# Design review: a minibinder against a DUF1905 protein

The target is a DUF1905 domain-containing protein from Micrococcales.

Target sequence: MEALEHTFSTVLVGDMGPHRWTCAIVEGSPEILGTGKAVRVRADIDGVITLTSLLPYRGRHMLPVKQAILNEIGKTAGDTVRVTIIGA

Starting binder: MSARERRIADLTLAISVVQTESKKHDIRSAAVVRRLSERVLFRFRDKLSRHQRRDQVNVILWGHEVYMDFKNDEERARGLNQ

The predicted pose of the binder on its target:
Amino acid sequence: MEALEHTFSTVLVGDMGPHRWTCAIVEGSPEILGTGKAVRVRADIDGVITLTSLLPYRGRHMLPVKQAILNEIGKTAGDTVRVTIIGA
Amino acid sequence: MSARERRIADLTLAISVVQTESKKHDIRSAAVVRRLSERVLFRFRDKLSRHQRRDQVNVILWGHEVYMDFKNDEERARGLNQ
């Protein structure tokens, strides 16, 4: 996954799972990542860089977004973000 | 429902069960989450192979790492505001 760089825009989804996370869903991710398992990534979310994991979610992956990042970019569930996934 | 769809549903359900129990009991220890995950996934032994269950335990542990990172970040932010 060393060469992975994938940019997309998506609508943030709220109340994800029992932790009620706000997430970006990565469409087509098993094919893009080459795996259905959890992976560690660097993500650029509207210009804010974070290190986290893409977590399996219903045959795709979700990228949970910290509240601190949401506050920094001034967005919440229902808003559109531009995401770039870079293999760690 | 296809076999693939059923597998995905079972894997998703296992995550939800563990996260719900972890939240209910404020479980923070990764070792405790791992043991709980193994116990929950054993309930799926008729539907998921041993390899699939082990892999799903690892997925749950990665999710727990993310949960703890978020929780610690929130606690630090609260402490800075006090």

All structures and effects are computed rather than measured, with each effect drawn from a comparison of predicted interfaces.

## The target's P18 to W21 loop, P64 to K66 segment and R40

The first candidate is Q19N+K23Y+F70V, and its predicted affinity is far lower than that of the starting design, which serves as the baseline. On binder helix 1, Q19 originally rests against target P18 and H19, while K23 hydrogen-bonds to that proline's backbone. On helix 3, F70 covers target W21, P64, V65 and K66. The candidate has no reliable pose, so its new contacts are unknown.

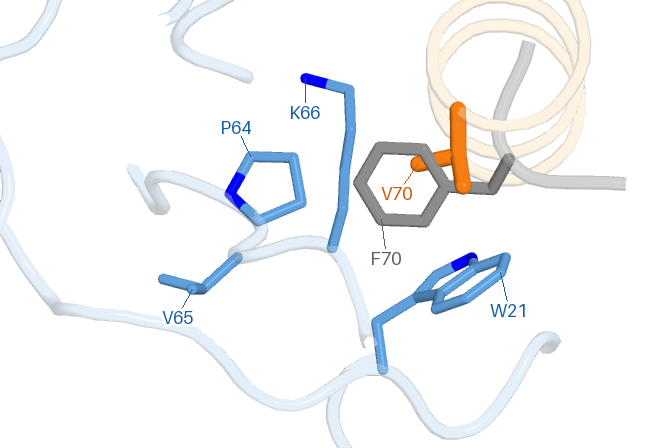
F70V beside target W21, P64, V65 and K66, with the old side chain gray, the new one orange and target residues blue. Only one of the repeated predictions is pictured each time, with dashes for its possible hydrogen bonds; the text goes by what most predictions agree on, which may be fewer bonds.

Q19I+Y67T+F70M also comes out far behind in the prediction. Besides changing Q19, it removes two helix 3 rings, F70 and Y67, the latter lying against target H19. Lost aromatic packing could explain why no convincing complex forms, but the replacements cannot be judged separately.

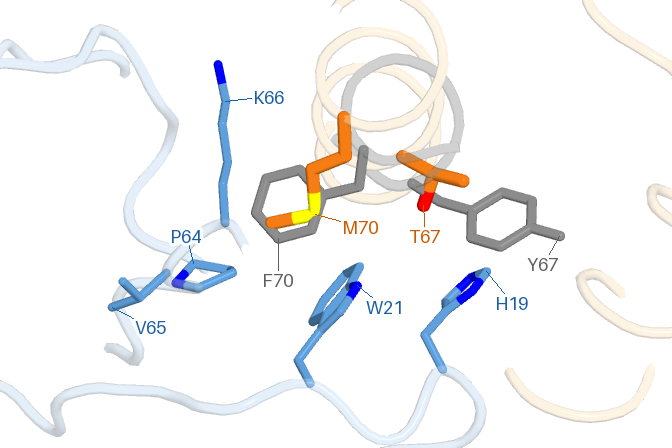
F70M and Y67T with target H19, W21 and P64 to K66.

Q19T leaves predicted affinity about unchanged and is not carried forward. Threonine still touches target P18 and H19. Elsewhere, binder T12 and I15 gain contacts with target Y57 and P18, respectively, while binder D73 loses its salt bridge to target K66. These shifts may offset one another.

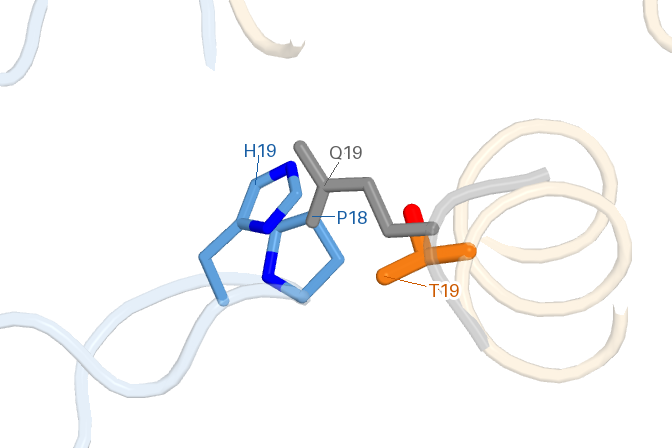
Q19T next to target P18 and H19.

For E65Q, on helix 3, the predicted effect is strongly negative. Glutamate forms a salt bridge with R40 on a target strand. Glutamine keeps the size but drops the charge, and the binder's placement becomes uncertain, suggesting that the charge matters in this baseline.

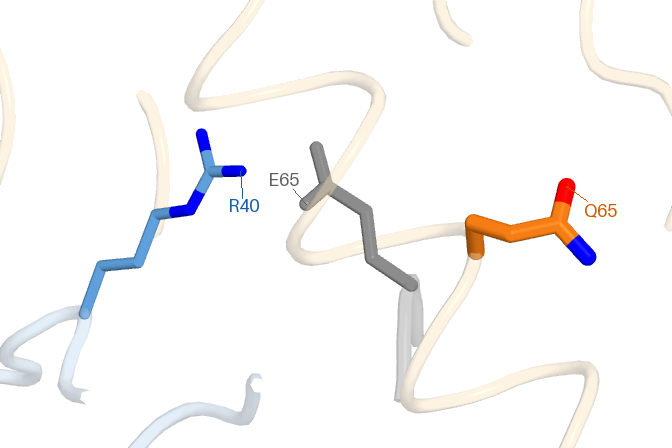
E65Q with target R40.

Q19N alone is predicted to weaken binding greatly. The original packing against target P18 and H19 gives way to an unreliable pose, so this replacement could suffice to explain the first candidate. Shortening cannot be the whole reason, since threonine is tolerated. Side-chain shape may matter more.

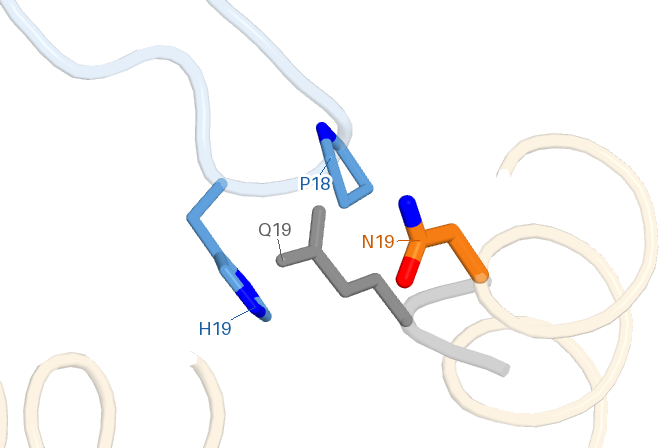
Q19N beside target P18 and H19.

With I8T+Q19S+T20K, all on helix 1, the modelled interaction gets much weaker. In the baseline, I8 leans on target R58 and T20 only grazes target P18. The candidate shrinks two contacting side chains and adds a long, charged one near the target loop, but without a dependable pose the cause stays unresolved.

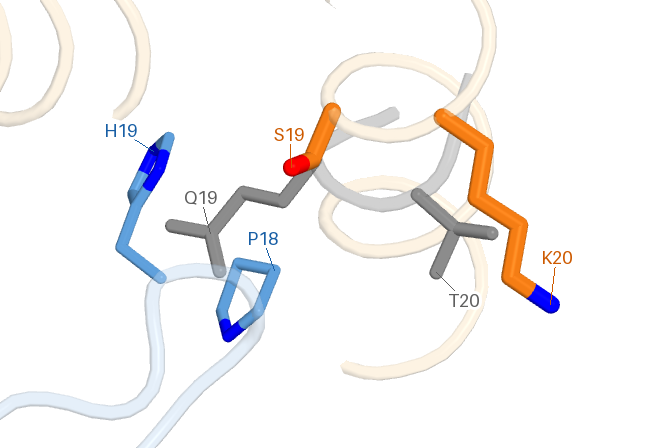
Q19S and T20K near target P18 and H19.

## Binder helix 1 and the target's Y57 to G59 turn

D10I comes out ahead in the prediction and becomes the baseline. Neither residue at this helix 1 position makes a steady target contact. Nearby, however, binder I8 now reaches target G59, and binder T12 packs against target Y57 and hydrogen-bonds to the backbone of target R58. The benefit appears indirect, perhaps because replacing aspartate, a poor helix former, steadies or repositions the helix.

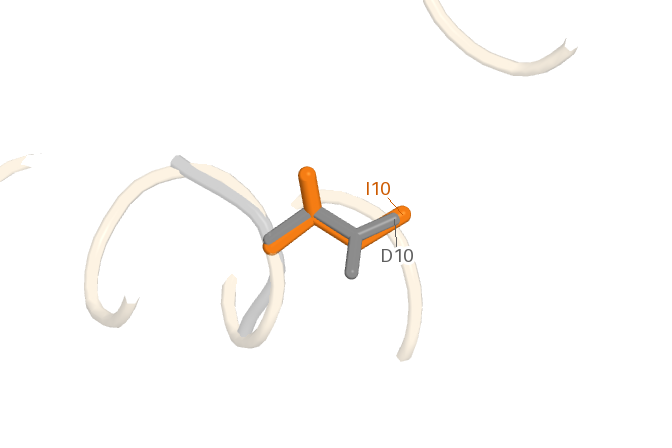
D10I, with no target residue close enough to be drawn.

## Binder helix 3 and its helix 1 neighbours

Predicted affinity is far lower with D55A+V59I+F70N. Alanine cannot keep the salt bridge from D55 to target K37, isoleucine adds bulk where V59 meets target P56, and asparagine puts a small polar group in place of the F70 ring. Any of these could contribute to the lack of a trustworthy pose.

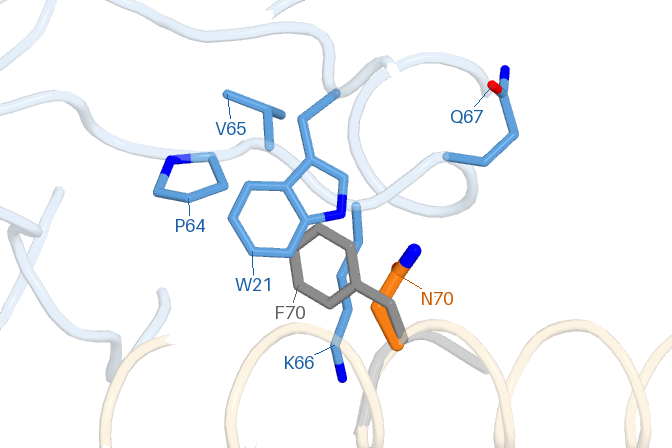
F70N laid onto the earlier design's pose, with target W21 and P64 to Q67.

Y67F falls far behind the baseline in the prediction. Tyrosine lies against target H19, and phenylalanine lacks only its hydroxyl, yet the binder no longer docks convincingly. The contacts do not explain this, as they show no hydrogen bond from that hydroxyl to the target.

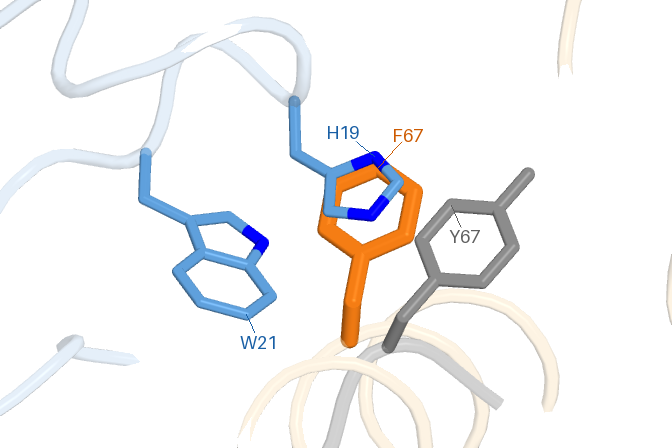
Y67F overlaid on the earlier design's pose, beside target H19 and W21.

S16D+H51K+W62A is predicted to strengthen binding greatly, and all three replacements join D10I in the baseline. On helix 1, S16 only brushes target P18 and Y57, whereas D16 packs against both and hydrogen-bonds to the tyrosine, a natural partner for a carboxylate.

On helix 3, W62 spreads across target A38, V39, R40, S53 and L55, while A62 just skims target A38 and L55. Binder Y67 also gains contact with target W21, so removing the bulky indole may let the helix settle better. H51 has no steady target contact, and K51 sits near the like charge of target K37, which looks unfavorable. No candidate separates the three replacements, so the gain belongs to the set.

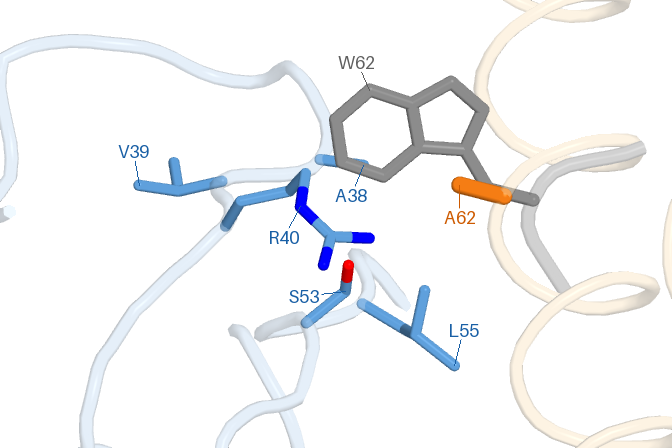
W62A with target A38, V39, R40, S53 and L55.

The predicted effect of D16Y+T20V+V59Y is strongly negative. Y16 loses the aspartate's packing and hydrogen bond, and V20 makes no steady target contact. Y59 keeps the contact with target P56 and adds a hydrogen bond to its backbone, but binder I8 and T12 lose packing along target Y57 to G59. One new bond apparently cannot make up for a loosened helix 1.

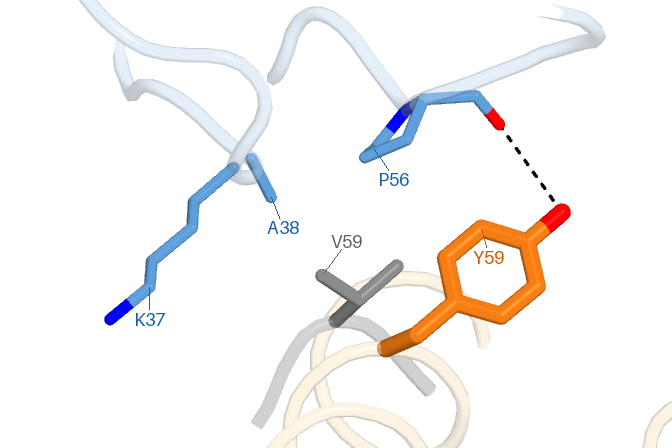
V59Y beside target K37, A38 and P56.

V59L+G63L+F70S makes the modelled interaction much weaker. The leucines add bulk where V59 meets target P56 and where G63 lies just within reach of target W21 and L55, while serine removes the F70 ring. Crowding and lost packing are both plausible, though the pose is too uncertain to tell.

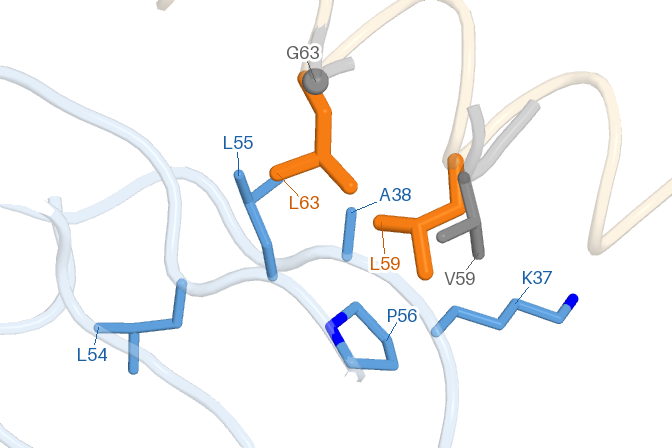
G63L and V59L laid onto the earlier design's pose, with target K37, A38 and L54 to P56.

## Helix 1 contacts and the flanks of helix 3

T12E lowers predicted affinity. Glutamate retains the packing and backbone hydrogen bond at target R58 but loses threonine's contact with target Y57. Binder I15 also leaves that tyrosine, and binder I8 leaves target R58 and G59. Although an acid beside arginine looks attractive, compact threonine seems to seat the helix better.

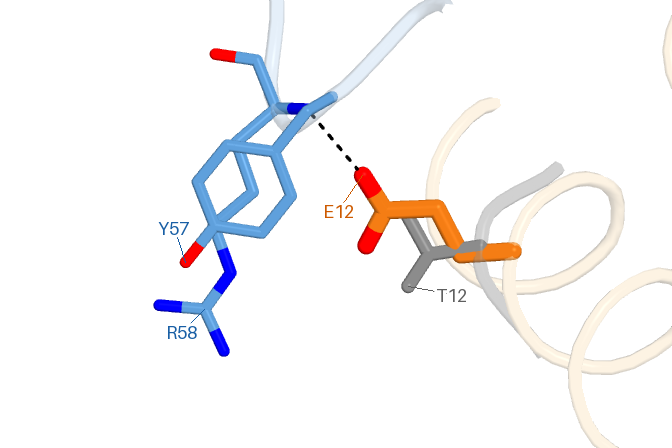
T12E with target Y57 and R58.

I8N+Q19M+F70Y comes out behind in the prediction. N8 still touches target G59 but loses isoleucine's packing against target R58. M19 retains glutamine's contacts. Y70 preserves the ring's partners and adds a hydrogen bond to the backbone of target P64, while binder D73 loses packing against target K66. The lost packing may outweigh the added bond, but no replacement is tested alone.

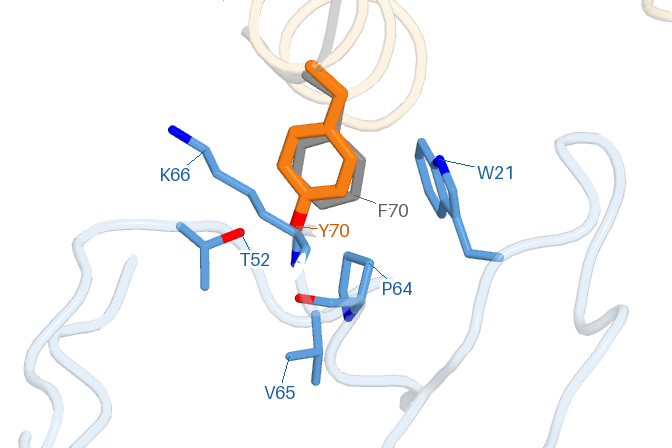
F70Y among target W21, T52 and P64 to K66.

For K23W, the predicted effect is about neutral, and the baseline keeps lysine. The hydrogen bond to the backbone of target P18 disappears, and tryptophan makes only glancing contact with target H19. That bond therefore seems dispensable here.

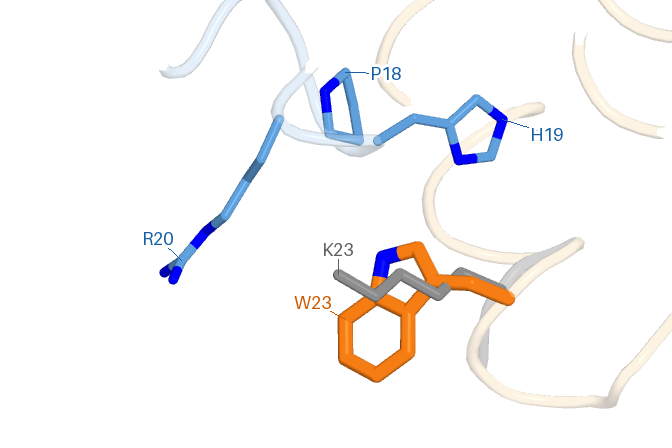
K23W near target P18, H19 and R20.

I15Y+D55N+E65D comes out roughly level in the prediction and is not adopted. I15 packs against target Y57, and the larger Y15 also reaches target P18 and M62. N55 stays against target K37 but trades the salt bridge for a hydrogen bond to the backbone of target G36. The shorter D65 loses the bridge to target R40. Binder K51 moves clear of target K37, while binder V66 and Y67 lose target L55 and W21, respectively. Gains and losses may cancel, and neither salt bridge appears essential in this combination.

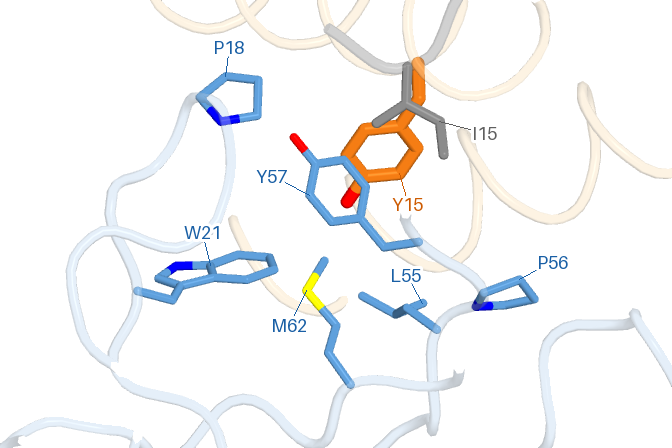
I15Y with target P18, W21, L55 to Y57 and M62.

## The whole interface

The best design overall carries D10I+S16D+H51K+W62A. Its interface is confidently modelled, and its predicted affinity is far higher than that of the start.

Final binder: MSARERRIAILTLAIDVVQTESKKHDIRSAAVVRRLSERVLFRFRDKLSRKQRRDQVNVILAGHEVYMDFKNDEERARGLNQ

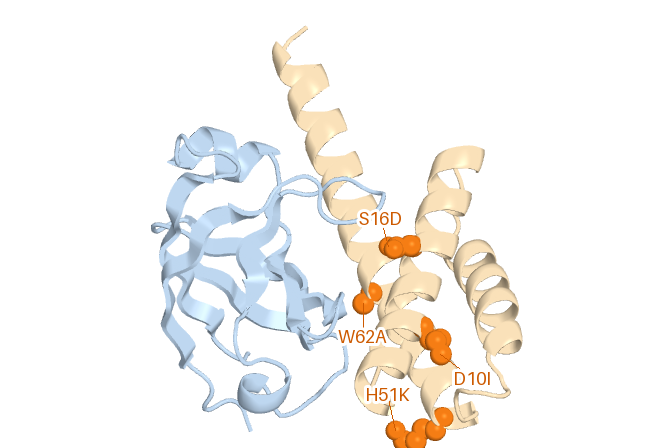
The final complex, with the target pale blue, the binder pale orange and side chains that differ from the start as orange spheres.

On binder helix 1, the predictions favor close packing along target Y57 to G59, through hydrophobic I8 and I15 and compact T12. They favor isoleucine over aspartate at position 10, outside the contact surface. A short hydrogen-bond acceptor at 16 and a small residue at 62 are favored as part of a set that includes K51. Binder position 19 accepts glutamine or threonine against target P18 and H19, and position 23 tolerates tryptophan.

On helix 3, the favored design places tyrosine at 67 against target H19 and W21, phenylalanine at 70 over target W21 and P64 to K66, and modest hydrophobic side chains at 59 and 66. Binder acids D55 and E65 pair with target K37 and R40, and D69 and D73 with target K66, though some of these bridges can be lost when other contacts form.

The predictions argue directly against Q19N, E65Q, Y67F and T12E, showing that even conservative replacements can be costly. Removing the ring at 70, enlarging 59 or 63, and making 8 polar also look best avoided, although that evidence comes only from combined replacements.